Student: Which surface of adenine phosphoribosyltransferase does this minibinder cover?

Target sequence: MFAEENGLFGDPRIKAISDAIRVVPHFPKPGIMFQDITTLLLDPKAFRYTIDIFVDRYRDKNISLVAGVEARGFIFGPPIALAIGAKFVPLRKPRKLPGEVISEAYVLEYGTDCLEMHVGAVQPGESVLIVDDLVATGGTLSAAIRLLERAGAEVVECACVIGLPLVKGNWKLNGVPLYVLVEPRLDDLERTL

Starting binder: GMSRKELEKYLKELKADKKEAQYQYKRYYDSDDDDAWVMVRAYEQMINLIQLRINRVKERLAQ

Predicted complex (target, then binder):
Amino acid sequence: MFAEENGLFGDPRIKAISDAIRVVPHFPKPGIMFQDITTLLLDPKAFRYTIDIFVDRYRDKNISLVAGVEARGFIFGPPIALAIGAKFVPLRKPRKLPGEVISEAYVLEYGTDCLEMHVGAVQPGESVLIVDDLVATGGTLSAAIRLLERAGAEVVECACVIGLPLVKGNWKLNGVPLYVLVEPRLDDLERTL
Amino acid sequence: GMSRKELEKYLKELKADKKEAQYQYKRYYDSDDDDAWVMVRAYEQMINLIQLRINRVKERLAQ
Repeated sequence: MFAEENGLFGDPRIKAISDAIRVVPHFPKPGIMFQDITTLLLDPKAFRYTIDIFVDRYRDKNISLVAGVEARGFIFGPPIALAIGAKFVPLRKPRKLPGEVISEAYVLEYGTDCLEMHVGAVQPGESVLIVDDLVATGGTLSAAIRLLERAGAEVVECACVIGLPLVKGNWKLNGVPLYVLVEPRLDDLERTL
Repeated sequence: GMSRKELEKYLKELKADKKEAQYQYKRYYDSDDDDAWVMVRAYEQMINLIQLRINRVKERLAQ
């Protein structure tokens, strides 16, 4: 459980958030217990708790920009940005943004993740929070970090609602801390045979 | 548990499953389908879980 490490040990809001995330059994394949964020969005109380926790953490960290990773970072990012007085910048898959973009690819053993943002969205020296719904390998978030750093940003942290058990367990991506509200146990992510 | 021979067979199966999941991940990642992002997340989770299983089998084989 992330609660003790993220300063939320025993916080009833974490249980409410975790309980609101529906498991879709055997999706996409038999044995996989997929963590579906959409049911959290259908629970207004749990959704509010999620936003409140992030806002409470970030309001005093001098963040001027919240970057949301497509597509579910677009759900959590704007409420946070609005509440802390920061601008919001979408990070999207290639060929989704109109106009001039900056792109960054992250090479994985099985392919490439790639993200783009508008040229000029970030001013050099801005302090940035990166937001997504879920982190697994960290490849997408690593690409987001590099993209924003290339634009001159100071990336303060990456924030996610769900963190899958880390393959190479650590809580930092390229020196940037990772803040996660809920970490399902491995036994909760798959059905034992 | 599993014998060393059974673990080696399981490792081979896990690697094949991982390769197939990686193929599906890339296919959906490159898709313009509105629902592709759900499938990207699902296969991302699947790849992660398979790799954790691979790591555990490798640790047992090293003992």

Tutor: Its two helices lie across a loop-rich surface, including target Phe27 to Gln35, Glu109 to Cys114, and the region around Pro165. All structures and binding effects here are computed, and would take experiments to confirm.

Student: What does Y29N/Q45W do? Binder Tyr29 contacts target Lys93, Asp113 and Cys114, while binder Gln45 hydrogen-bonds to the target backbone at Met33 and Gln35.

Tutor: Computed binding goes down. No reliable bound structure emerges, so I can only suspect that tryptophan is too bulky to replace those hydrogen bonds.

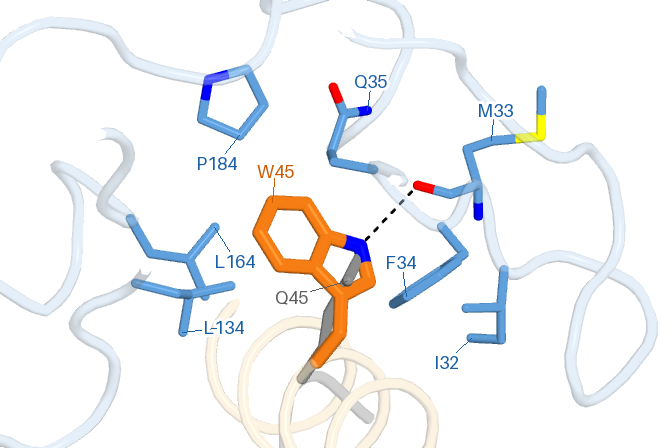
Q45W near target Met33, Phe34 and Gln35, with the old side chain gray, the new one orange and target residues blue. In every panel, a dashed line is a polar contact in that particular model; the text counts only contacts that most of the models share.

Student: And Q22R/Y25H/Y29I/Q51K? Besides Tyr29, the binder gives up Gln22 and Tyr25, both against target Tyr110, and Gln51, against target Val167.

Tutor: Predicted affinity is lower than at the start. The binder's placement is uncertain, and no single mutation can be blamed.

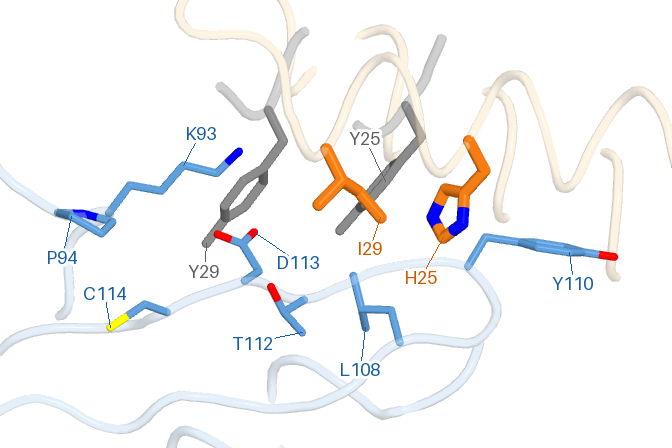
Y29I and Y25H near target Lys93, Tyr110 and Asp113.

Student: Y29A/Q45K replaces two residues that hydrogen-bond to the target backbone. What follows?

Tutor: It is predicted to be deleterious. The new contacts are unclear, but alanine lacks tyrosine's reach, and lysine cannot accept a hydrogen bond as glutamine can, so either could matter.

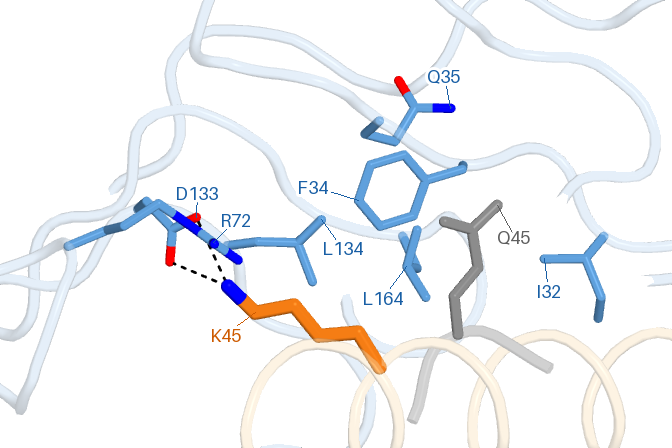
Q45K near target Phe34, Gln35 and Arg72.

Student: What about K26S/Y29N, where binder Lys26 only grazes target Thr112?

Tutor: Predicted binding is essentially unchanged, so the start remains the current lead. Ser26 meets target Tyr110, and Asn29 hydrogen-bonds with target Lys93 and Asp113. Asparagine seems tolerable, which casts suspicion on Q45W in the first design.

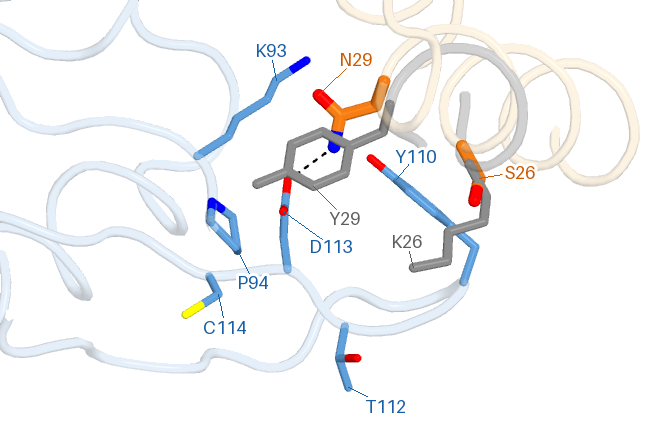
Y29N and K26S near target Lys93, Tyr110 and Asp113.

Student: In D30E/N48S, binder Asp30 has no lasting partner, while Asn48 contacts target Leu164 and the Pro165 backbone. How does it fare?

Tutor: Computed binding goes up, making this the current lead. Ser48 hydrogen-bonds to the backbone of target Ala136 and, along with binder Gln51 and Leu52, rests against target Leu166. Glu30 stays unengaged, so the smaller serine may be what helps, though it isn't tested alone.

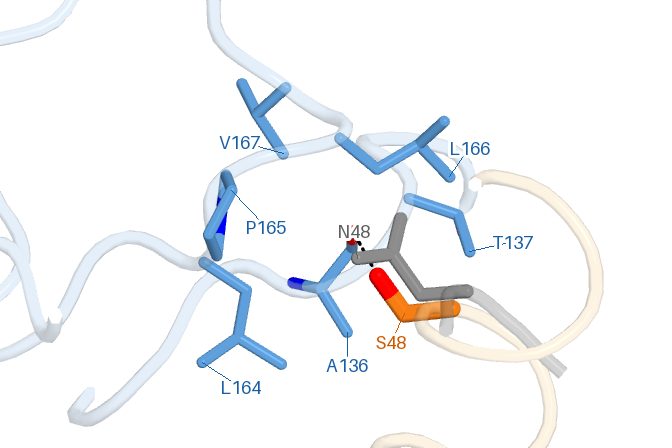
N48S near target Ala136, Pro165 and Leu166.

Student: Binder Val38 touches target Phe27 and Phe34. What does V38L do?

Tutor: It is predicted to be roughly neutral and isn't kept. Leucine touches only Phe34, so its extra carbon apparently adds no useful packing in this design.

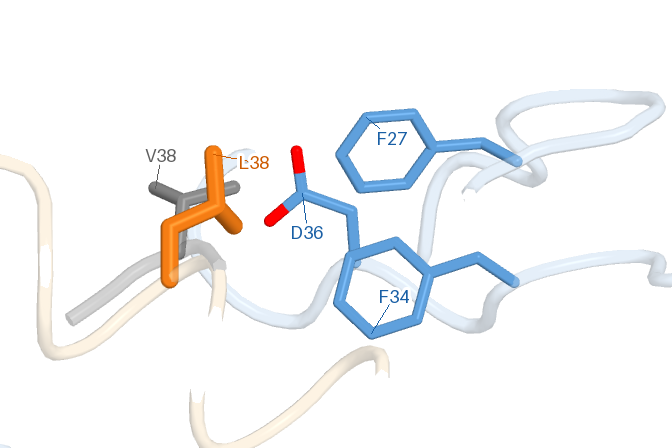
V38L near target Phe27 and Phe34.

Student: And Y25R/K26Q/L49I/L52F? Binder Tyr25 touches target Tyr110, Lys26 is free, and the two leucines cover target Leu166, Leu186 and Leu189.

Tutor: Predicted affinity is higher, and all four carry forward. Arg25 forms a salt bridge with target Asp113, and both it and Gln26 hydrogen-bond to the backbone of target Thr112. Ile49 reaches target Ile32 and Leu164, while Phe52 lies on target Pro165. Charge pairing and hydrophobic fit could both contribute.

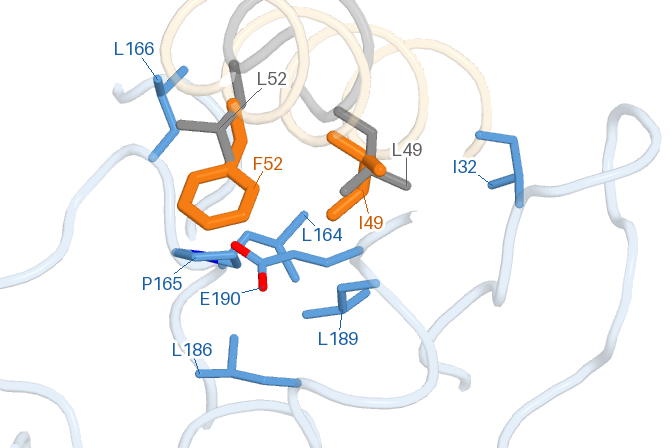
L49I and L52F near target Ile32, Leu164 and Pro165.

Student: What about Q22M/R41H? Binder Gln22 leans on target Tyr110, and Arg41 forms salt bridges with target Asp132 and Asp133.

Tutor: Predicted binding is about unchanged, and the current lead stays. Met22 touches target Glu109 and Tyr110, while His41 only brushes target Phe34 and Arg72. Perhaps those salt bridges are worth little, or methionine offsets their loss.

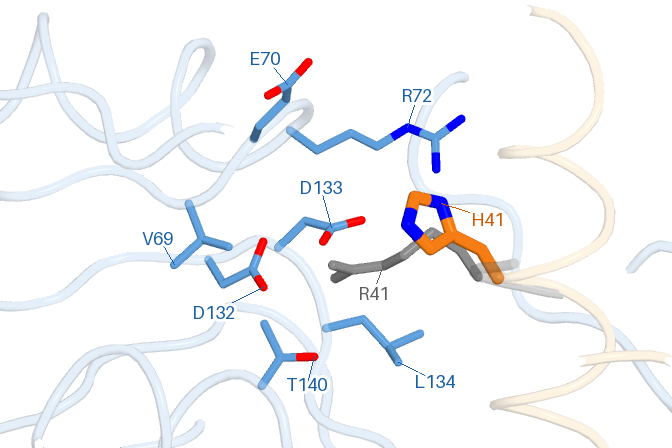
R41H near target Arg72, Asp132 and Asp133.

Student: W37D replaces a tryptophan that touches target Lys93 and hydrogen-bonds to the Glu70 backbone. What happens?

Tutor: It is predicted to be beneficial and is kept. Asp37 has no stable partner, so direct contacts don't explain this. The effect may be indirect: binder Phe52 gains target Leu166, and binder Arg53 pairs with target Glu190. Binder Arg41 also loses its bridge to target Asp132.

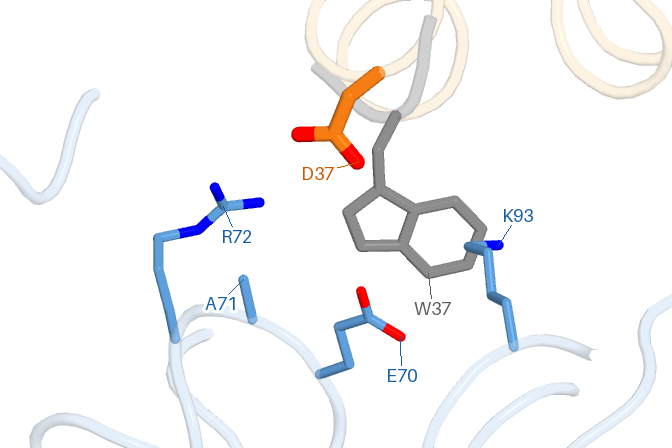
W37D near target Glu70, Arg72 and Lys93.

Student: And E8K/R41H? Binder Glu8 is off the interface, and Arg41 now lies against target Arg72.

Tutor: Predicted binding is improved, and both mutations join the current lead. Lys8 makes no lasting contact, while His41 sits against target Phe34 and hydrogen-bonds to Arg72. Histidine probably relieves repulsion between the arginines. In the earlier design it displaced salt bridges instead, which may explain the difference, although the accompanying mutations differ too.

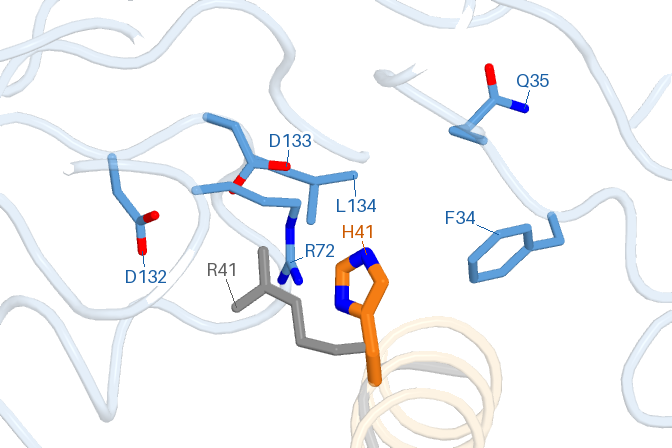
R41H near target Phe34 and Arg72.

Student: What does Y29E/Q45N do? Binder Tyr29 now touches target Thr112 and Asp113, and Gln45 fits among target Phe34, Gln35, Leu134 and Leu164.

Tutor: Computed binding goes down sharply. Glu29 pairs with target Lys93 but gives up tyrosine's contacts. Asn45 keeps the backbone hydrogen bond to target Gln35 but, one carbon shorter, misses both leucines. Either loss could be responsible.

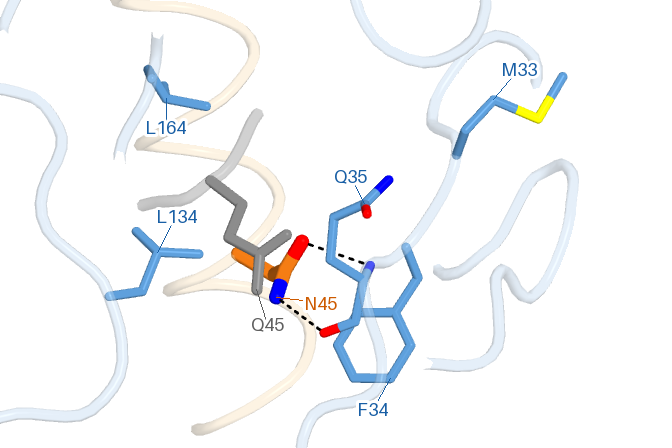
Q45N near target Gln35, Leu134 and Leu164.

Student: How about G1N/Q22I/Y29H/M46E? Besides Tyr29, it changes binder Gly1, grazing target Leu193, Gln22, on target Tyr110, and Met46, on target Pro28, Lys29 and Ile32.

Tutor: Predicted affinity is much lower, despite a salt bridge from Glu46 to target Lys29. Asn1 and Ile22 change few contacts, but His29 scarcely reaches target Thr112 and Asp113, and binder Arg25 and Gln26 lose contacts nearby. That loosening, or putting a charge against nonpolar groups, may be the cost.

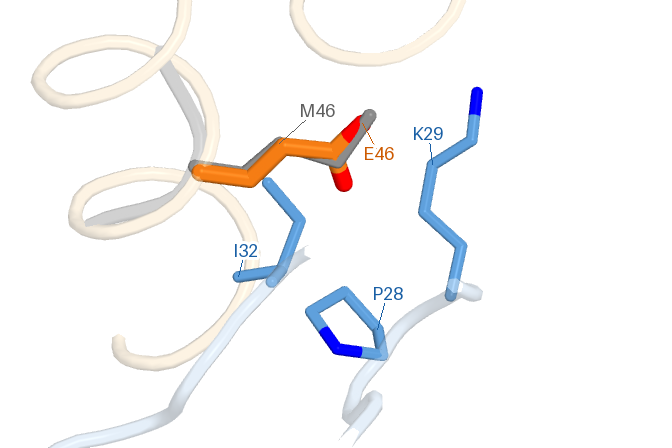
M46E near target Pro28, Lys29 and Ile32.

Student: And A42E/R56K? Binder Ala42 nestles among target Phe27, Pro28 and Phe34, while Arg56 holds target Glu190, Arg191 and Leu193.

Tutor: The pair is predicted to be strongly deleterious. Glu42 retains only Phe34, and is probably too large and polar for that niche. Lys56 keeps the Glu190 salt bridge but loses Leu193 and the hydrogen bond to the Arg191 backbone, so charge alone may not replace arginine.

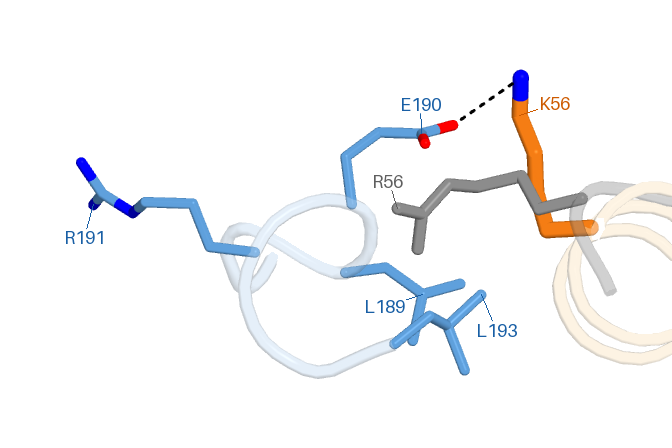
R56K near target Glu190, Arg191 and Leu193.

Student: In M46F/R60I, binder Met46 starts on target Pro28, Lys29 and Ile32, and Arg60 hydrogen-bonds to the backbone of target Leu193. What changes?

Tutor: Predicted binding is greatly reduced. Phe46 keeps only Ile32, and Ile60 loses hold of the target. A rigid ring may follow that loop less well than flexible methionine, and isoleucine's side chain cannot hydrogen-bond.

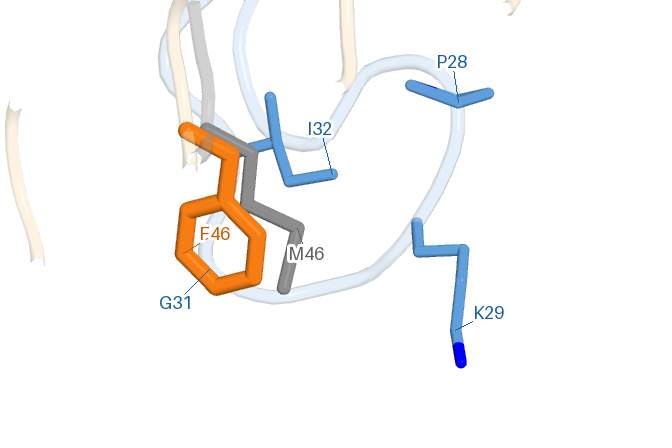
M46F near target Pro28, Lys29 and Ile32.

Student: What does V38L do in the current lead, where binder Val38 has no persistent contact?

Tutor: Computed binding goes up, and the mutation stays. Leu38 reaches target Phe27. Earlier, valine already touched that ring, so the extra length seems useful only when there is a gap to fill.

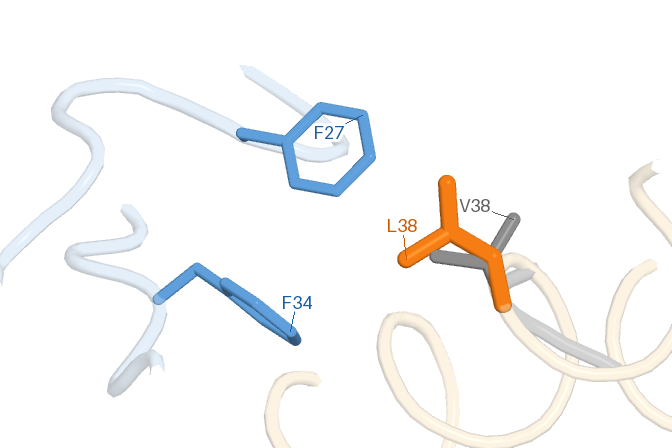
V38L beside target Phe27 and Phe34.

Student: And G1L/M39L? Binder Gly1 skims target Thr192 and Leu193, and Met39 rests on target Phe27.

Tutor: Predicted affinity is lower. Leu1 settles against target Leu193 and Leu39 still meets target Phe27, so the contacts offer no clear reason.

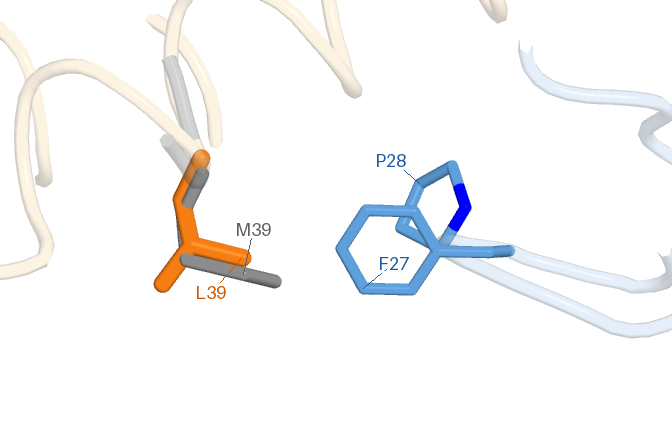
M39L near target Phe27 and Pro28.

Student: Which design is best overall?

Tutor: The one carrying E8K/Y25R/K26Q/D30E/W37D/V38L/R41H/N48S/L49I/L52F. Its predicted affinity is much higher than the start's, and its interface is modelled with confidence.

Final binder: GMSRKELKKYLKELKADKKEAQYQRQRYYESDDDDADLMVHAYEQMISIIQFRINRVKERLAQ

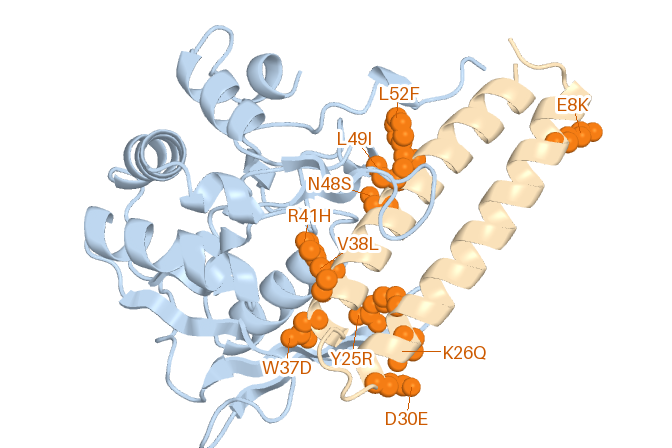
The final complex, with the target pale blue, the binder pale orange and side chains that differ from the start as orange spheres.

Student: So what does this target want from a binder?

Tutor: The predictions favor nonpolar side chains of the right size around target Phe27, Pro28 and Phe34: small Ala42, longer Leu38, and flexible Met39 and Met46. Beside them, binder Gln45 combines a backbone hydrogen bond with enough reach to pack, and His41 appears to suit target Arg72.

Elsewhere, they favor binder Arg25, Gln26 and Tyr29 as polar partners for target Thr112 and Asp113, a small Ser48 at target Ala136, and hydrophobic Ile49 and Phe52 around target Pro165. Long hydrogen-bond donors, binder Arg56 and Arg60, hold the target's tail.

They disfavor designs that replace binder Gln45, put glutamate at positions 42 or 46, or give up those tail-holding arginines. Most of these mutations come in groups, so their individual roles remain inferences.